The starting design is a nanobody set against a largely helical face of the ClpS core domain from a bacterial adaptor protein. What I describe as structures, contacts and effects on binding is all computed, not measured.

Target sequence: MDADGEKSLILHNDNVNTFQFVIESLIDVCKHTTEQAEQCAYLVHYKGKCDVKQGSFDFLRPMRHELVERGLNATID

Starting nanobody: EVQLVESGGGQVETGGSLRLSCQASGSISSLPLVAWFRQRPGKEREFVATIFNLTGLITYGSSVKGRFTISRDNAKSTVYLQMNSLKPEDTAVYYCYAEYKRIPSWGQGTQVTVSS

This is the structural model for those sequences.
């Protein structure tokens, strides 16, 4: 269906992680600016999830892996 | 870890205004963010507004945007929530929230009651 290769890395809300931890992780892993990371942390808390990066599966896979290693709930769709 | 004390709640008629205050122990400029949440009767706690202190980014919940304004006074170590055009559905306990060194802290809450 989506054979174009463009995927989205999605960060999902959890009950454990603070705004600050999410912000720091997005800057480190996804190379967000501070404002991008703050907006995404807000959206994760307020809407339950945020699209944090787009790209091919191979581009996103190490990012998802690192977020999961930090204890965050991340998926690629 | 950080102590937060809310004040300014009370009873007001529909269309009225109130200003809530949240005073933090220590310097509020050292807190990465300060936020307001509320819990309406019989409902789960919901987001109201946030100020991210490093960048100055401000966010609001959709039900209060345009009517509520969050601001800060660093000299007084205080964050404010100016609530205008109040409606009965704004009746709730309002909680101040902050994070310091990745530890969340909540105030005890202040009651806001909007009568019709």
């Amino acid at each position: 269906m989506d054979a174009d290769g463009e995927k989205s890395l999605i960060l999902h809300n959890d009950n454990v992680n603070t705004f600050q931890f999410v912000i720091e992780s997005l800057i480190d892993v996804c190379k967000h600016t501070t404002e991008q990371a703050e907006q995404c942390a807000y959206l994760v808390h307020y809407k339950g999830k945020c699209d944090v990066k787009q790209g091919s599966f191979d581009f996103l896979r190490p990012m998802r892996h690192e977020l999961v290693e930090r204890g965050l709930n991340a998926t690629i769709d | 870890e950080v102590q937060l004390v809310e004040s300014g709640g009370g009873q007001v008629e529909t269309g009225g205004s109130l200003r809530l205050s949240c005073q933090a122990s220590g310097s509020i400029s050292s807190l990465p963010l300060v936020a307001w949440f509320r819990q309406r009767p019989g409902k789960e706690r919901e987001f109201v507004a946030t100020i991210f202190n490093l960048t100055g980014l401000i966010t609001y919940g959709s039900s209060v945007k345009g009517r509520f304004t969050i601001s800060r006074d660093n000299a007084k170590s205080t964050v404010y929530l100016q609530m205008n055009s109040l409606k009965p559905e704004d009746t709730a306990v309002y909680y101040c929230y902050a994070e310091y060194k990745r530890i969340p802290s909540w105030g005890q809450g202040t009651q806001v009651t909007v009568s019709s």

Numbering is sequential along each chain, not an antibody scheme. The nanobody's L33, F52, Y97 and E99 gather around target F19, while its R102 reaches target Q20 and E24. Its CDR2 lies along target T34, E38 and Y42, and framework residues F47, Y60 and S62 meet target Y42 and Y46. All mutations are in the nanobody, and each candidate is compared with the parent sequence, meaning the best design so far.

We begin with P32A+L54A. P32 in CDR1 grazes target Q20, and L54 in CDR2 grazes target T34 and E38. Predicted binding improves, and this becomes the parent sequence. A32 now rests against Q20, while A54 remains peripheral. Removing proline may let CDR1 settle closer, though neither mutation is tested alone.

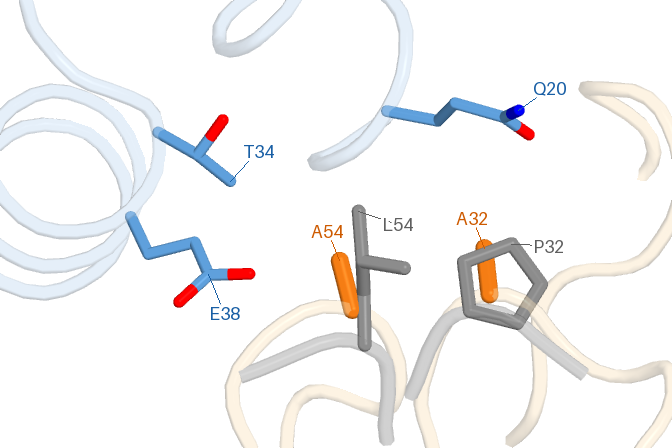
P32A and L54A near target Q20, T34 and E38, with old side chains gray, new ones orange and target residues blue. The close-ups each come from a single predicted structure, whose polar contacts are dashed; the discussion ignores those that don't recur across predictions.

A32Y+L57S changes the alanine against target Q20 and a CDR2 leucine against target E38. The model gives essentially unaltered binding, so the parent stays. Y32 also reaches target I23, and S57 hydrogen-bonds to E38. These gains may only repay the loss of leucine's packing.

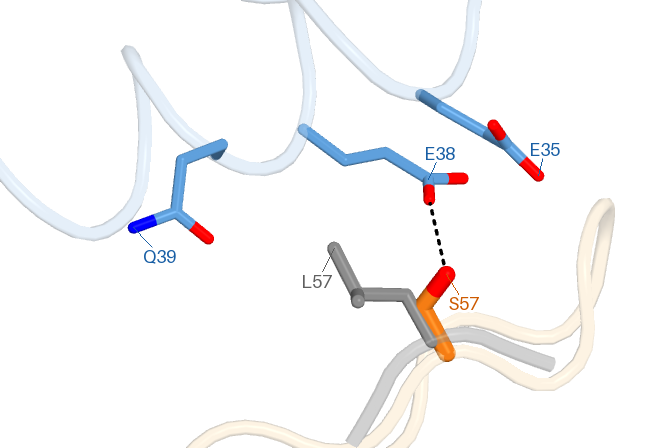
L57S with target E35, E38 and Q39.

L33I+F52I alters two neighbors of target F19, with CDR2's F52 also touching target I23, E38 and Y42. Against the parent, it ranks far lower for predicted binding and is dropped. No reliable pose emerges. Isoleucine is greasy too, but probably cannot cover what a flat ring does.

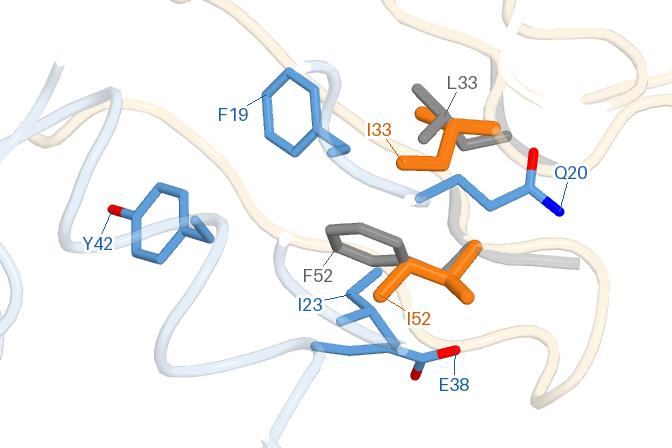
L33I and F52I overlaid on the parent's pose, with target F19, Q20, I23, E38 and Y42.

In A32F+N53I, A32 starts against target Q20, and N53 in CDR2 has no consistent partner. Predicted binding holds, and the parent is kept. F32 adds target F19 and I23, I53 finds no steady contact, and nanobody T55 loses touch with target E35. Again, a ring at 32 adds contact without evident benefit.

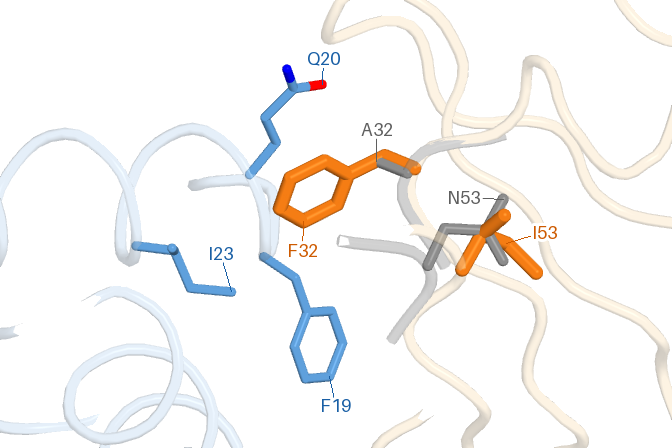
A32F and N53I with target F19, Q20 and I23.

A54V+L57E replaces the alanine skimming target T34 and E38 and the leucine against E38. Predicted binding suffers badly, so the parent stands. The model cannot place the nanobody with confidence. A plausible cause is repulsion between the new glutamate and target E35 and E38.

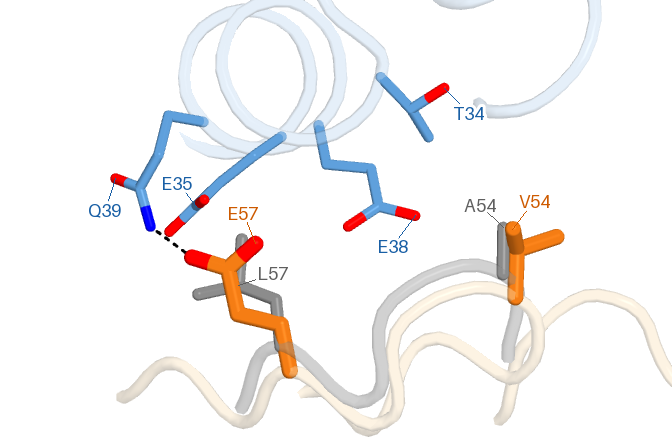
A54V and L57E with target T34, E35, E38 and Q39.

L33Q+F52D returns to the two hydrophobic residues beside target F19. The model reports severely impaired binding, and both mutations are discarded. There is no dependable pose. Polar groups would be costly to bury against F19, and D52 would also sit near target E38.

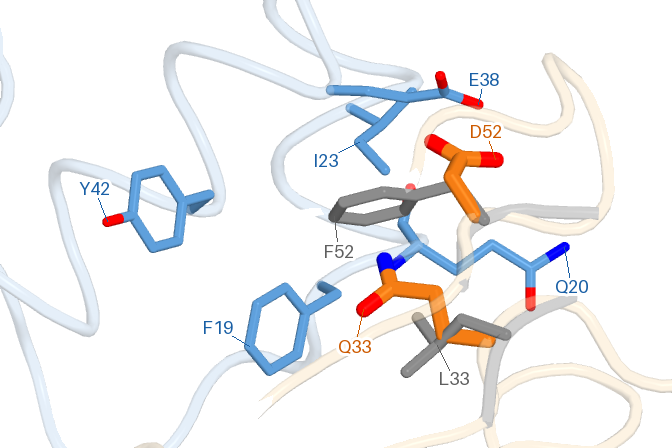
L33Q and F52D overlaid on the parent's pose, with target F19, Q20, I23, E38 and Y42.

F52L+Y97D changes two rings touching target F19, one in CDR2 and one in CDR3. It ranks far below the parent in predicted binding and is set aside. With no trustworthy pose, I can only infer that stripping F19's aromatic surroundings and adding a charge is too costly.

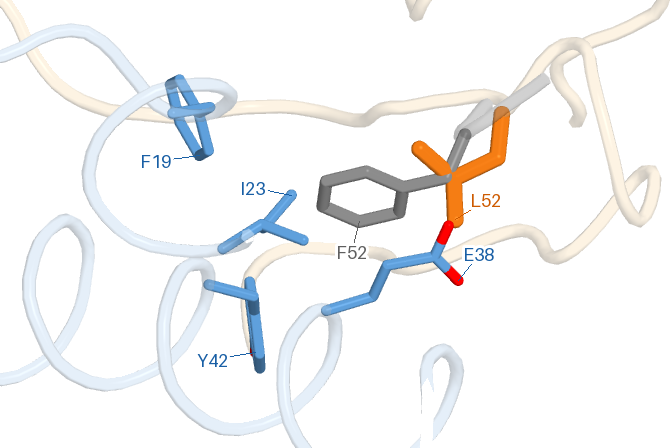
F52L overlaid on the parent's pose, with target F19, I23, E38 and Y42.

A54Q+R102N pairs peripheral A54 with CDR3's R102, which lies against target Q20, hydrogen-bonds to it through its backbone and forms a salt bridge with target E24. Predicted binding holds, leaving the parent in place. Q54 leans on target T34. N102 keeps the Q20 contacts and hydrogen-bonds to target T18 and the F21 backbone, so the salt bridge seems replaceable.

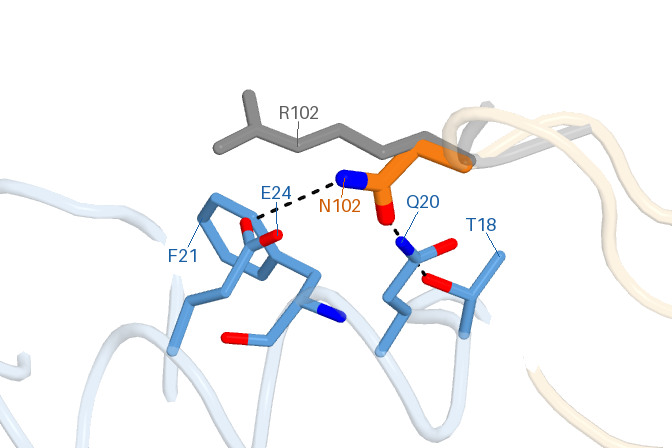
R102N with target T18, Q20, F21 and E24.

L33V+R102V takes the leucine against target F19 and the same arginine at target Q20 and E24. Predicted binding improves, making this the new parent sequence. V33 still touches F19, and V102 nestles against target Q20 and F21. Nonpolar contact may be worth more here than the salt bridge, although the smaller residue at 33 could also contribute.

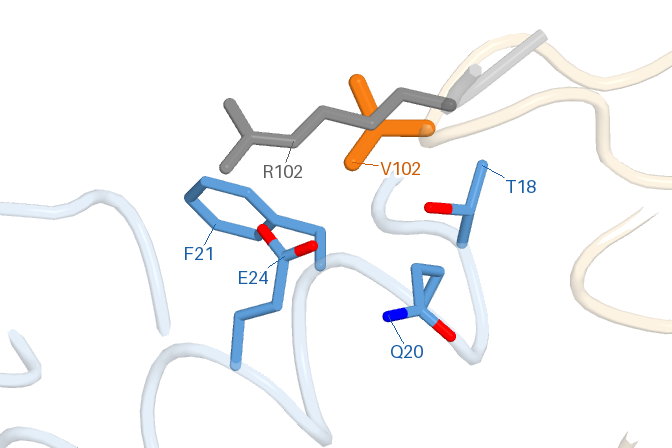
R102V with target T18, Q20, F21 and E24.

T55Y+E99L involves two hydrogen-bonding residues. CDR2's T55 touches target T34 and bonds to E38, while CDR3's E99 touches target T18 and F19 and bonds to the backbone of F19 and Q20. The model gives greatly impaired binding, so neither mutation is kept. The pose is unresolved. Leucine's side chain cannot accept those backbone bonds, and tyrosine may be too long to replace threonine.

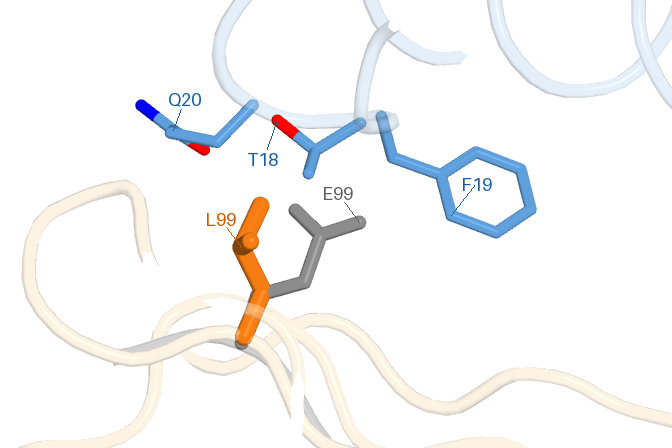
E99L overlaid on the parent's pose, with target T18, F19 and Q20.

In S30D+T59Y, CDR1's S30 has no steady contact, and CDR2's T59 rests on target Y42. The candidate ranks higher for predicted binding and becomes the parent sequence. Y59 spans target Q39 and Y42, while D30 still has no regular partner. Nanobody F47 gains target F19, and L57 shifts from target E38 and Q39 to E35. The ring's broader coverage is the likelier explanation, but it is not isolated.

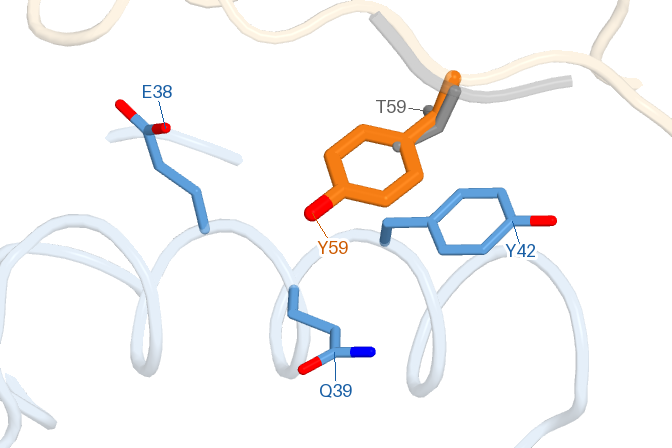
T59Y with target E38, Q39 and Y42.

V33I+Y59F modifies the valine against target F19 and the tyrosine across target Q39 and Y42. Predicted binding worsens, and the parent stays. Both replacements keep the same partners, so the contacts don't explain the drop. Either the extra carbon at 33 or the missing hydroxyl at 59 could matter.

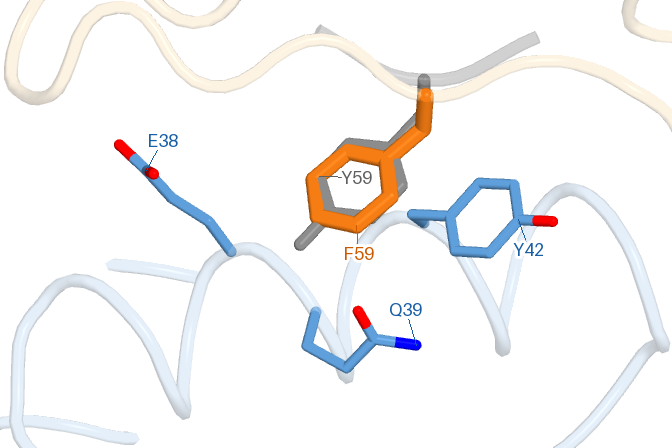
Y59F with target E38, Q39 and Y42.

F52R+V102E replaces the ring between target F19, I23, E38 and Y42, along with the valine against target Q20 and F21. Predicted binding suffers heavily, and the pair is dropped. No convincing pose forms. Arginine might seem a match for E38, but it would probably bury charge beside F19 and I23, while E102 could repel target E24.

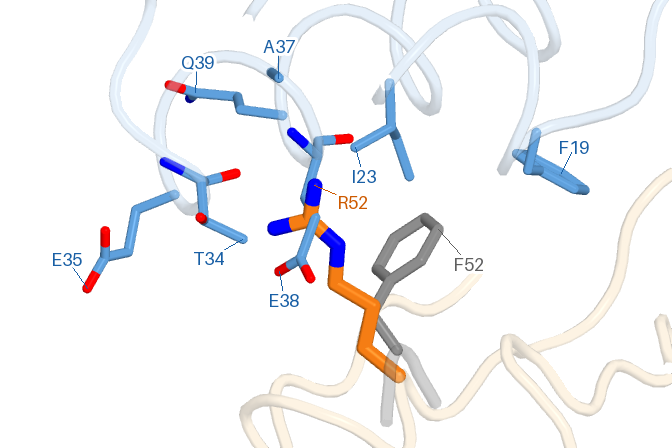
F52R overlaid on the parent's pose, with target residues including F19, I23 and E38.

L57F+Y59I changes the leucine now against target E35 and the tyrosine on target Q39 and Y42. The model gives much weaker binding, so the parent is retained. F57 moves to Q39, and I59 touches only Y42. Nanobody F47 loses target F19, and Y60 loses its backbone hydrogen bond to target Y42, suggesting that this whole side shifts.

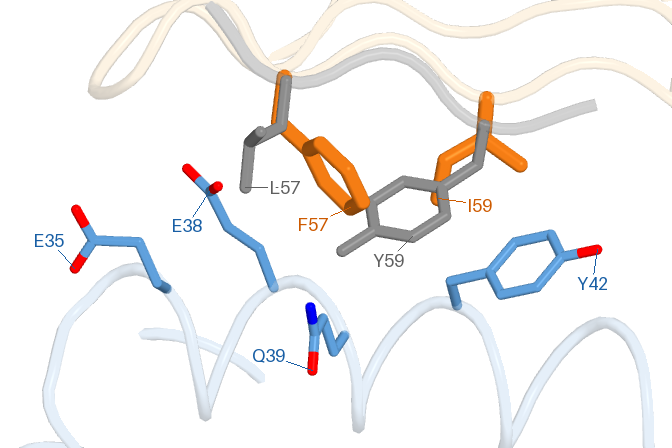
L57F and Y59I with target E35, E38, Q39 and Y42.

L57I+Y59S revisits those positions, facing target E35, Q39 and Y42. It ranks far lower for predicted binding and is not carried forward. I57 keeps E35, but S59 reaches only Y42. As with isoleucine at 59, losing the ring and its Q39 contact is a likely cost.

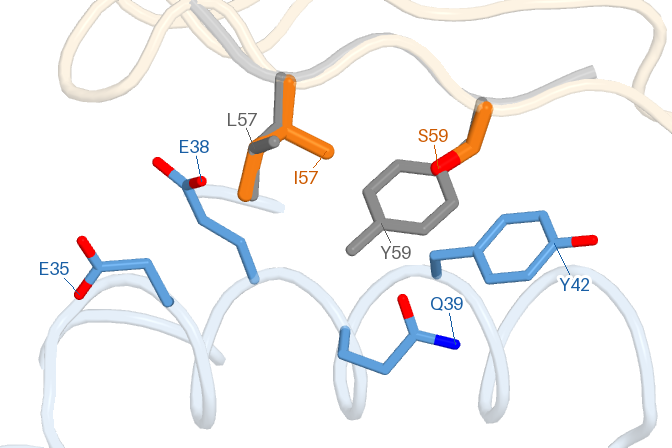
L57I and Y59S with target E35, E38, Q39 and Y42.

V33N+E99Y changes the valine against target F19 and the glutamate bonded to the target's F19 and Q20 backbone. Predicted binding worsens sharply, and the parent remains. The model settles on no clear pose. Asparagine brings polarity to a greasy spot, and tyrosine probably cannot reproduce the carboxylate's bonds.

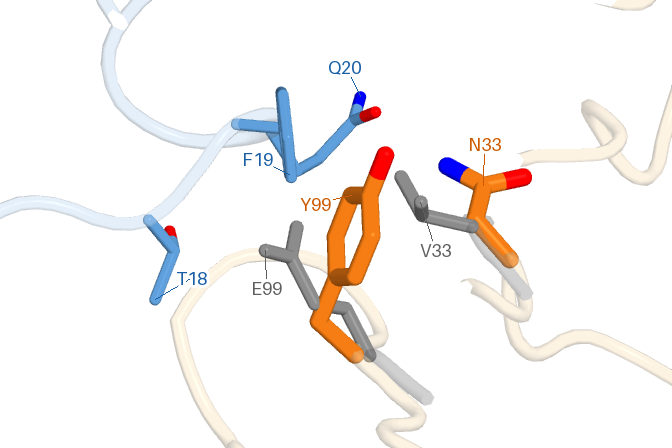
V33N and E99Y overlaid on the parent's pose, with target T18, F19 and Q20.

F52R+V102R changes the ring beside target F19 and I23 and the valine against target Q20 and F21. Predicted binding suffers greatly, so the parent is unchanged. The placement is again uncertain. Since earlier parents dock with R102, suspicion falls mainly on R52.

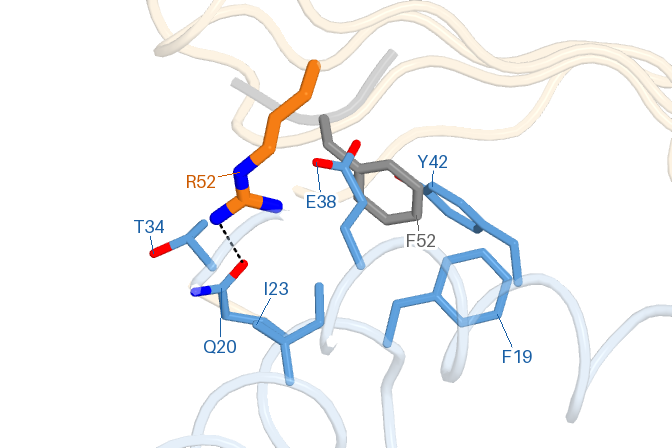
F52R with target F19, Q20, I23, T34, E38 and Y42.

V33N+F52Y alters two contacts with target F19, the ring also meeting target I23, E38 and Y42. The model gives drastically impaired binding, and the candidate is discarded. It has no credible pose. N33 appears in another poorly predicted pair, so this says little about tyrosine at 52 alone.

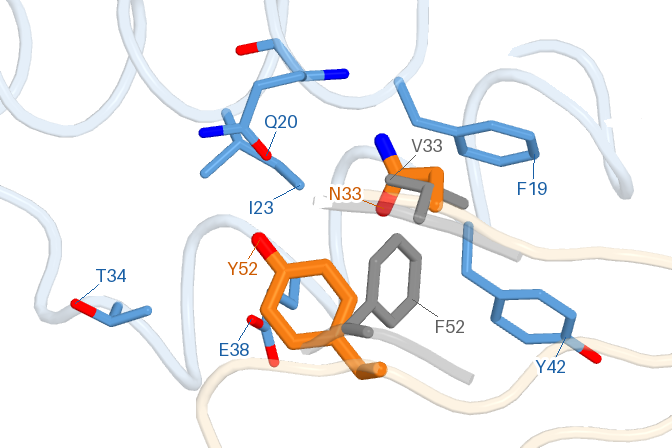
V33N and F52Y overlaid on the parent's pose, with target F19, Q20, I23, T34, E38 and Y42.

The best design overall carries S30D+P32A+L33V+L54A+T59Y+R102V. Its predicted binding is far better than the start's, with moderate confidence in the modelled interface.

Final nanobody: EVQLVESGGGQVETGGSLRLSCQASGSISDLAVVAWFRQRPGKEREFVATIFNATGLIYYGSSVKGRFTISRDNAKSTVYLQMNSLKPEDTAVYYCYAEYKVIPSWGQGTQVTVSS

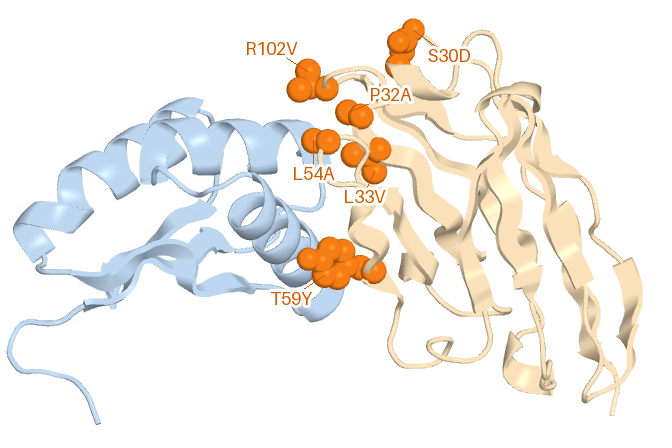
The whole final complex, with the target pale blue, the nanobody pale orange and side chains that differ from the start as orange spheres.

For this target, the predictions favor a hydrophobic pocket around its F19, built from nanobody V33, F37, F47, F52 and Y97. They favor keeping nanobody E99 for the backbone of target F19 and Q20, and T55 for target E38. Tyrosine at 59 suits target Q39 and Y42, while nanobody Y60 and S62 hydrogen-bond to target Y42 and Y46. Valine at 102 suits target Q20 and F21, and alanine suffices at 32 and 54.

They disfavor polar or charged side chains at nanobody positions 33, 52 and 97, an acid at 57 near the target's glutamates, and losing the ring at 59. Every candidate that changes nanobody F52 or E99 loses its pose, so I would preserve both, bearing in mind that each mutation comes with a partner and individual blame remains an inference.